Mutating a minibinder against a thioesterase domain-containing protein

The target is a thioesterase domain-containing protein from the Terrabacteria group.

Target sequence: MTEIPGLDGVLGVEHVELTADRVVVRFTIGAQHLQPFGIPHGGTYCTVHESTASLAGQIWLGTQGIVVGTNNSTDFIRQAKVGDTITTTATPIHRGRTQQLWHLESVGPDGKLVAQGQVRLANLDQPVPPEMVAQFEGR

Starting binder sequence: SLEGFSPEERESFLLIYSLALQLADRIGIEIDPAEFRRSFRSEFRELRKGKPSIREAFRALVKKFFGRR

Predicted structure:
């Protein structure tokens, strides 16, 4: 297993299921997830929802372009505790030519909802750059 | 290498493989290039027979290499 780059790596995100119709990740709440009063930061869920939906949308869109997030609406339902493993699932609401909408649910170890929301993605065109082809051939 | 690929296969492979490598890096895994190339050729042969789009071939490869972990 190699190191996961960026904020997902900092948050300890582990990828469980990756398909065009469903992405599942999990992370275990530790000190890095807490707000100053010692409870899980709501922004942790916002970040994981965004990353999970973006990954799902990119897998679905495939080679036709790239996805970028344009809205993240996350409701915080139930407080989790340090040591809880949180499971986050993205499932599609709408996938069209220019936009996608994904439903996100984060559940605690008892299966009860901790956070839920929606992430909207824009589908942007992306041609394969000539320099990327050269890099592959020359490495 | 891409020896033995037609121009169409080469273009499709580079696009699909580059995206698969980005996904692999994002989730912290490595892909065996030889295994991916073989799986790609199998999917590309089905495309030539009028099977689902290159997008669906990509999704099949993602499921094979990243599906459940």
């Amino acid at each position: 297993m190699t190191e996961i780059p960026g904020l997902d790596g900092v948050l300890g995100v582990e990828h469980v299921e990756l398909t065009a119709d469903r992405v599942v990740v999990r992370f275990t709440i530790g000190a890095q997830h807490l707000q100053p009063f010692g409870i899980p930061h709501g922004g942790t869920y916002c970040t994981v929802h965004e990353s999970t939906a973006s990954l799902a949308g990119q897998i679905w869109l495939g080679t036709q372009g790239i996805v970028v997030g344009t809205n993240n609406s996350t409701d915080f339902i139930r407080q989790a505790k340090v040591g809880d493993t949180i499971t986050t699932t993205a499932t599609p609401i709408h996938r069209g030519r220019t936009q996608q909408l994904w439903h996100l649910e984060s559940v605690g170890p008892d299966g009860k909802l901790v956070a839920q929301g929606q992430v909207r993605l824009a589908n942007l065109d992306q041609p394969v750059p000539p320099e990327m082809v050269a890099q592959f051939e020359g490495r | 290498s891409l020896e033995g690929f037609s121009p169409e296969e080469r273009e499709s492979f580079l696009l699909i493989y580059s995206l698969a490598l980005q996904l692999a890096d994002r989730i912290g895994i490595e892909i065996d290039p030889a295994e991916f190339r073989r799986s790609f050729r199998s999917e590309f042969r089905e495309l030539r027979k009028g099977k689902p789009s290159i997008r669906e071939a990509f999704r099949a490869l993602v499921k094979k290499f990243f599906g459940r972990r």

All structures and binding effects described here are computed predictions, not measurements.

1. If we make F13Y and R69D in the starting binder, do we lose affinity? Prediction: Yes, modelled affinity falls. Binder Phe13, in helix 1, has no steady target contact, while Arg69, at the binder's tail, forms a backbone hydrogen bond with target Val16. The mutant cannot be placed reliably on the target. Aspartate may be repelled by nearby target Glu17, but neither mutation is tested alone. The start remains the incumbent, the best design so far.

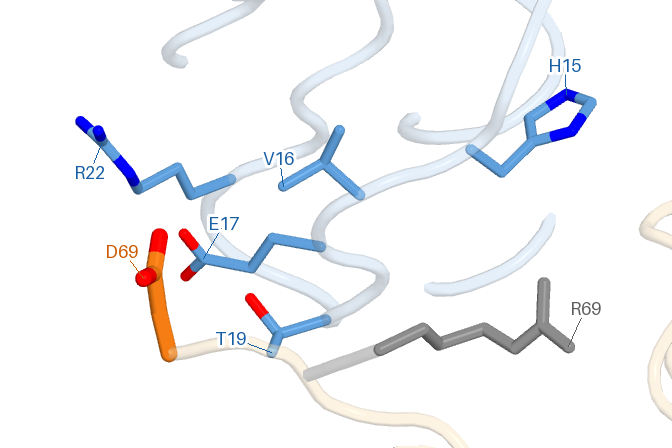
R69D overlaid on the incumbent's pose, with the old side chain gray, the new one orange, and target His15, Val16, Glu17, Thr19 and Arg22 blue. These views use one predicted model apiece and draw its polar contacts as dashes; a bond that most other predictions lack is treated as absent in the text.

2. What's I27Y likely to do to binding? Prediction: Likely diminish it. Binder Ile27, at the end of helix 1, rests against target His15 and Leu18. With tyrosine there, the binding arrangement becomes uncertain, perhaps because a large ring with a polar tip fits poorly in place of a compact aliphatic group.

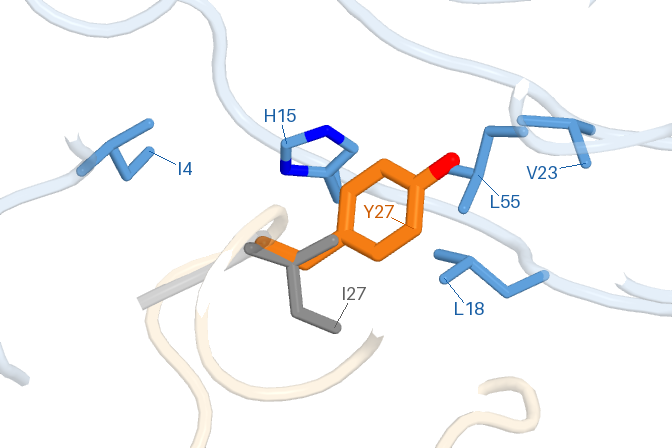
I27Y overlaid on the incumbent's pose, among target Ile4, His15, Leu18, Val23 and Leu55.

3. Is the R26N mutant an improvement over the incumbent for binding the target? Prediction: No, it's a step backward. Binder Arg26, in helix 1, hydrogen-bonds to target Ser54 and lies against target Leu55. Asparagine is probably too short to do both, though the mutant yields no dependable complex to inspect.

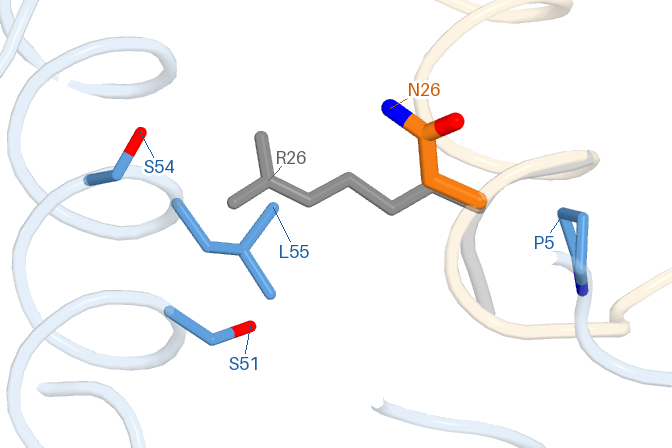
R26N overlaid on the incumbent's pose, near target Pro5, Ser51, Ser54 and Leu55.

4. If we introduce I54E and R59Q, should we expect the binder to improve? Prediction: Yes, a large improvement is expected. Both positions lie in binder helix 3. Where Ile54 only grazes target Thr63, Glu54 sits against it and forms a hydrogen bond. Gln59 retains the arginine's contact with target Ala20 and its hydrogen bond to the backbone of target Trp60, but no longer nestles against that tryptophan. Binder Arg55 also gains contact with target Leu61. The new hydrogen bond is a plausible contributor, but the credit cannot be divided between the mutations. Both are carried forward.

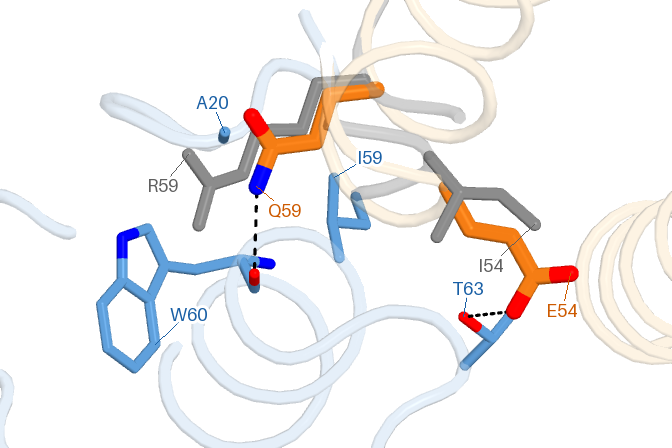
I54E and R59Q with target Ala20, Ile59, Trp60 and Thr63.

5. Can I16L with D25I be regarded as beneficial for engagement of the target? Prediction: No, the pair is inconsequential. These helix 1 positions are peripheral before and after, with binder residue 16 brushing target Thr63 and residue 25 brushing target Pro5. Target Phe136 trades contacts with binder Leu2 and Phe13 for one with binder Leu21, to no evident advantage. The incumbent stays.

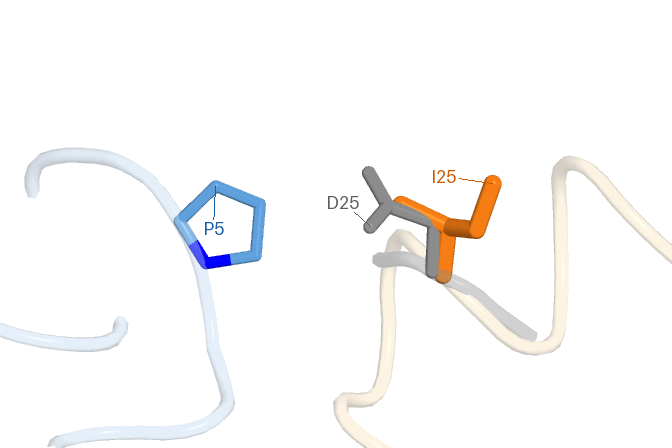
D25I beside target Pro5.

6. If we make F66L, do we lose affinity? Prediction: No, we are expected to gain it. Binder Phe66, in helix 3, presses against target Leu18, which the smaller leucine only just reaches. Elsewhere, binder Leu19 picks up target Gln58 and binder Arg69 picks up target Met1, while binder Leu15 loses target Val128. Less bulk may let the binder settle differently, but the contacts give no clear reason for the gain. F66L joins the incumbent.

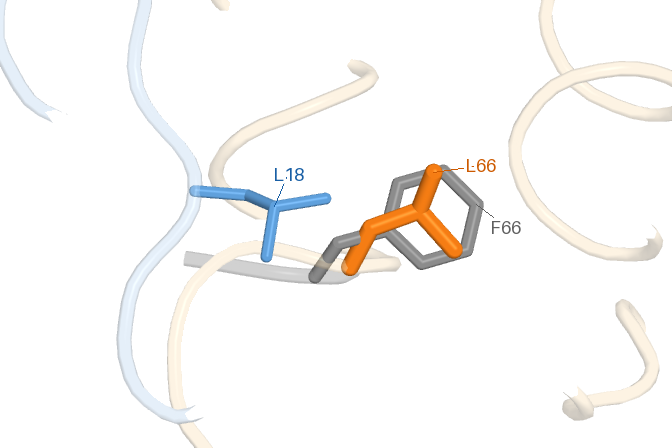
F66L beside target Leu18.

7. What's I29R likely to do to binding? Prediction: Likely enhance it. In the binder loop after helix 1, Ile29 skims target Met1 and Thr2, and Arg29 skims target Thr2 and His15. The larger changes are indirect: binder Lys63 meets target Thr19, and binder Arg69 gives up target Met1 and its backbone bond to target Val16 while gaining a salt bridge with target Glu14. A charged side chain may suit this edge better than a hydrophobic one. I29R is carried forward.

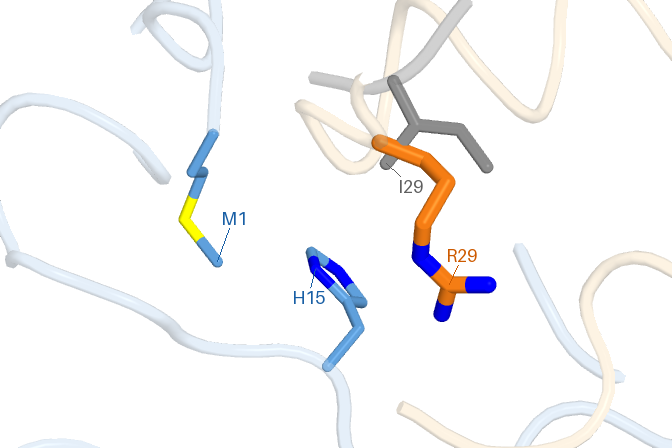
I29R near target Met1 and His15.

8. Is the R37Y mutant an improvement over the incumbent? Prediction: No, it's a step backward. Binder Arg37, in helix 2, has only glancing contact with target Arg139, and tyrosine finds no steady partner. The salt bridge from binder Arg68 to target Glu17 disappears, as does the contact of binder Gln22 with target Met132. These losses may outweigh new hydrogen bonds to the target backbone at Pro129 and His15.

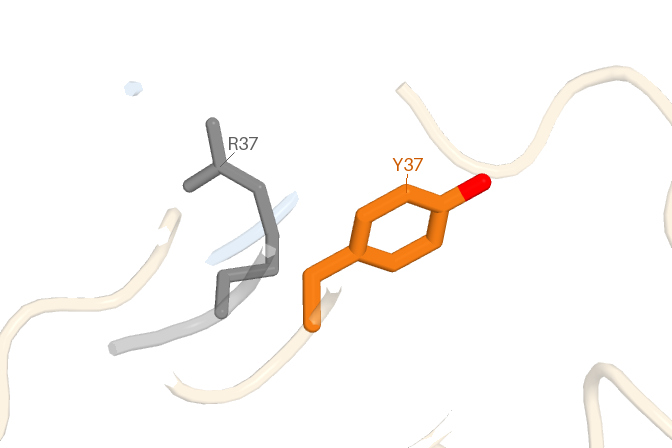
R37Y, with the incumbent overlaid on the mutant's pose and no target residue close enough to draw.

9. If we introduce L14F, should we expect the binder to improve? Prediction: No, expect no meaningful change. Binder Leu14, in helix 1, leans on target Phe136, and phenylalanine extends that contact to target Val133 and Glu137. The salt bridge from binder Arg69 to target Glu14 is lost. The site seems to have room for a ring without rewarding it, and Leu14 stays.

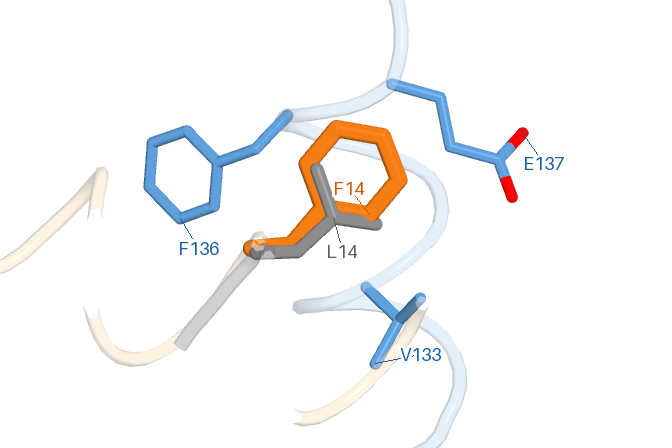
L14F with target Val133, Phe136 and Glu137.

10. Can L23E be regarded as beneficial for engagement of the target? Prediction: No, it is strongly detrimental. Binder Leu23, in helix 1, makes only light contact with target Leu55 and Ile59, yet the mutant has no trustworthy bound structure. A carboxylate would probably be costly to bury among these nonpolar groups, and it could also disturb the binder's own fold.

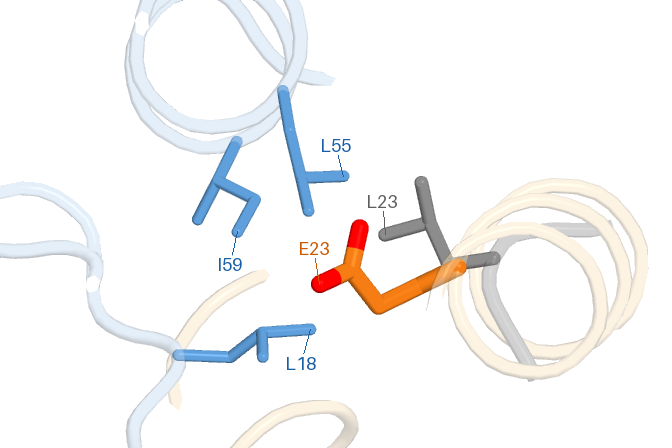
L23E overlaid on the incumbent's pose, near target Leu18, Leu55 and Ile59.

11. If we make F13A and K63G, do we lose affinity? Prediction: Yes, computed affinity falls sharply. Binder residue 13 grazes target Phe136 either way, whereas glycine removes the contact of binder Lys63 with target Thr19. Binder Arg68 again loses its salt bridge to target Glu17, and binder Gln22 loses target Met132. Glycine may loosen helix 3, and alanine may leave a gap within the binder, so either mutation could be responsible.

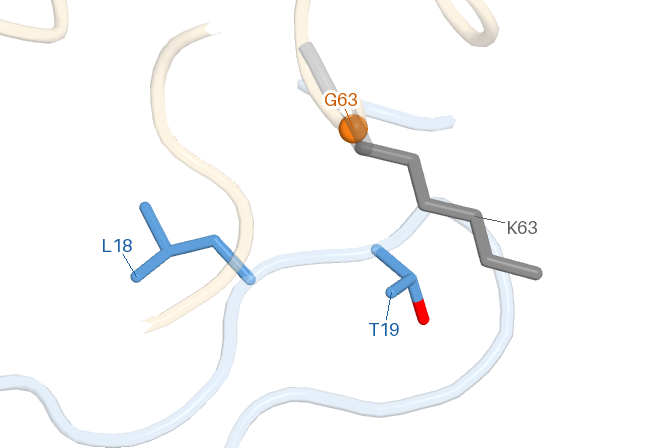
K63G near target Leu18 and Thr19.

12. What's L19G likely to do to binding? Prediction: Likely nothing. Binder Leu19, in helix 1, covers target Gly62 and Thr63, and glycine holds neither. Binder Glu54 also loses its hydrogen bond to target Thr63, which suggests that bond is dispensable. New contacts, from binder Phe58 to target Thr63 and from binder Leu15 to target Val128, may compensate. The incumbent keeps Leu19.

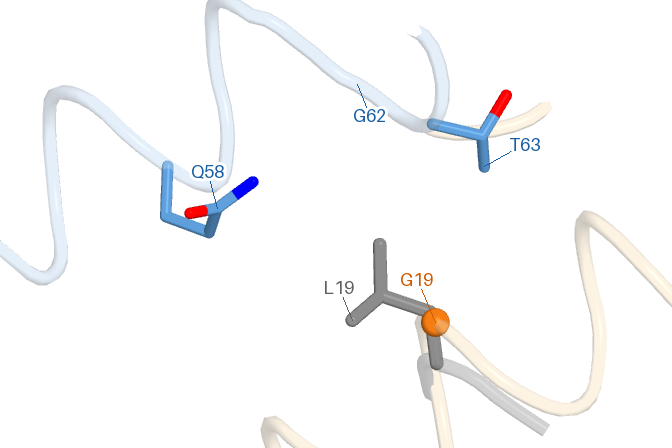
L19G with target Gln58, Gly62 and Thr63.

13. Is the I27H mutant an improvement over the incumbent? Prediction: No, it's a long step backward. Binder Ile27 still sits against target His15 and Leu18, and with histidine the binder's placement becomes unreliable. As with tyrosine, a flat ring bearing polar atoms appears to be a poor match for this largely hydrophobic site.

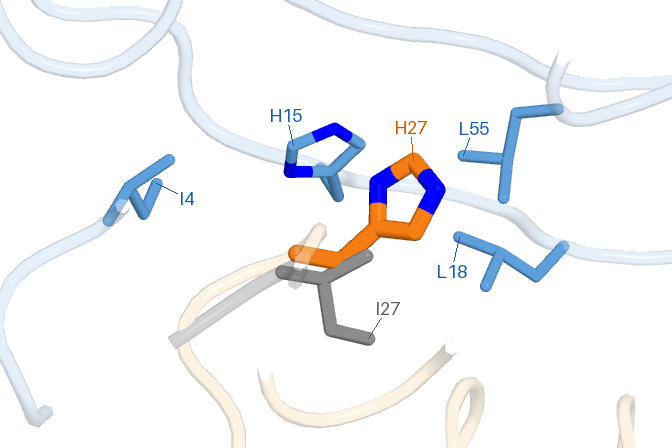
I27H overlaid on the incumbent's pose, among target Ile4, His15, Leu18 and Leu55.

14. If we introduce L2W, should we expect the binder to improve? Prediction: No, expect much the same binding. Leu2, near the binder's N-terminus, hardly reaches target Glu137, and tryptophan makes no lasting contact. Its extra surface seems to go unused, and the mutation is not kept.

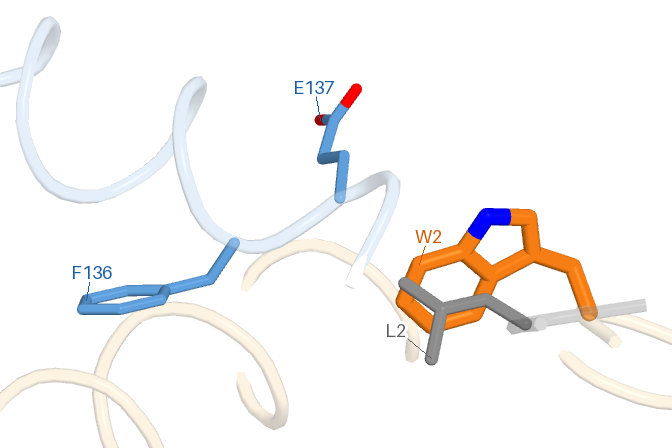
L2W with target Phe136 and Glu137.

15. Can L15S be regarded as beneficial for engagement of the target? Prediction: No, it is inconsequential. Leucine and serine at this helix 1 position both lie against target Thr63, and no other contacts shift. A small polar side chain apparently serves as well beside threonine, so the incumbent is unchanged.

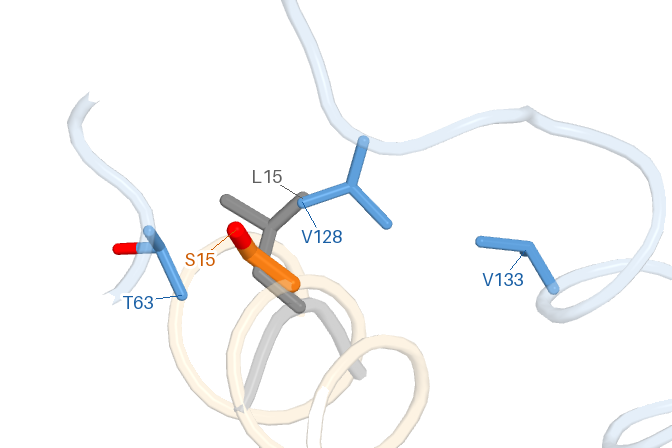
L15S with target Thr63, Val128 and Val133.

16. If we make S18N, do we lose affinity? Prediction: No, modelled affinity is kept. Binder Ser18, in helix 1, meets target Met132, and the somewhat larger asparagine does too. The salt bridge from binder Arg69 to target Glu14 goes without apparent cost. With nothing gained, Ser18 stays.

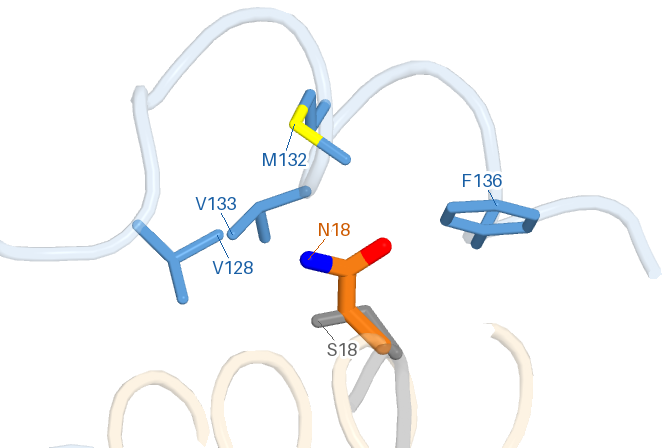
S18N with target Val128, Met132, Val133 and Phe136.

17. What's I27S likely to do to binding? Prediction: Likely diminish it greatly. Serine probably offers too little nonpolar surface to replace binder Ile27 against target His15 and Leu18, and no convincing complex emerges. Taken with tyrosine and histidine, it suggests that this site prefers an aliphatic side chain to more polar ones, large or small.

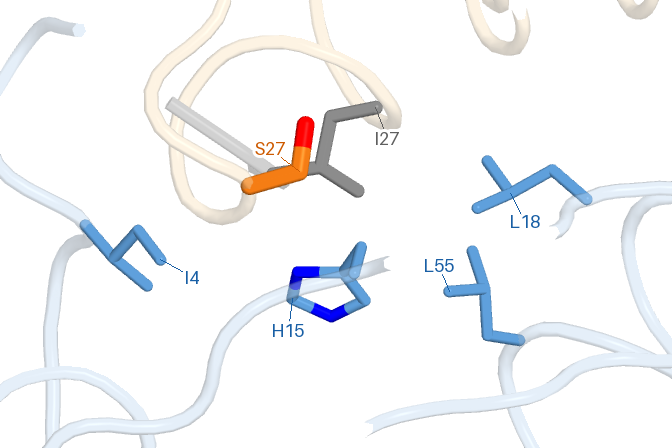
I27S overlaid on the incumbent's pose, among target Ile4, His15, Leu18 and Leu55.

18. Is the L14M mutant an improvement over the incumbent? Prediction: No, it's on par. Methionine keeps the contact of binder Leu14 with target Phe136 and adds target Val133. As with phenylalanine, another hydrophobic side chain seems to fit without adding anything useful. The incumbent stands.

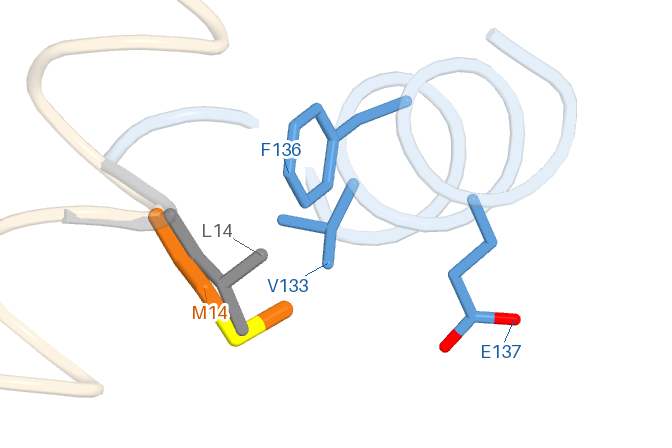
L14M with target Val133, Phe136 and Glu137.

The best design overall is mutant 7, which carries I29R, I54E, R59Q and F66L. It is predicted to bind far better than the start, and its interface is modelled with confidence.

Final binder sequence: SLEGFSPEERESFLLIYSLALQLADRIGREIDPAEFRRSFRSEFRELRKGKPSEREAFQALVKKFLGRR

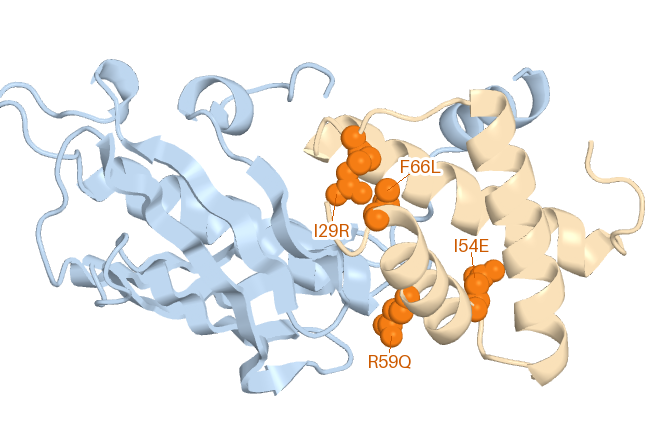
The whole final complex, with the target pale blue, the binder pale orange and the side chains that differ from the start as orange spheres.

The predictions favor aliphatic side chains at binder positions 23 and 27, facing target His15, Leu18, Leu55 and Ile59, and arginine over asparagine at position 26. In the following loop, binder Gly28 and Glu30 engage target Thr2, and arginine is preferred to isoleucine between them.

In binder helix 3, they favor the polar pair Glu54 and Gln59, which hydrogen-bond to target Thr63 and the backbone of target Trp60, and leucine over phenylalanine at position 66. Binder Phe58 and Val62 supply hydrophobic contact with target Ile59, and binder Arg55 adds hydrogen bonds, though none of these three is tested by mutation. In the tail, loss of the salt bridge from binder Arg68 to target Glu17 accompanies predicted declines, whereas the one from binder Arg69 to target Glu14 appears expendable.

The binder's central helix 1 positions are more forgiving. Position 14 accepts several hydrophobic side chains against target Phe136, and positions 15, 18 and 19 tolerate the changes tried. The predictions argue against a negative charge at position 23, polar replacements at 27, tyrosine at 37, and the pairs F13Y with R69D and F13A with K63G.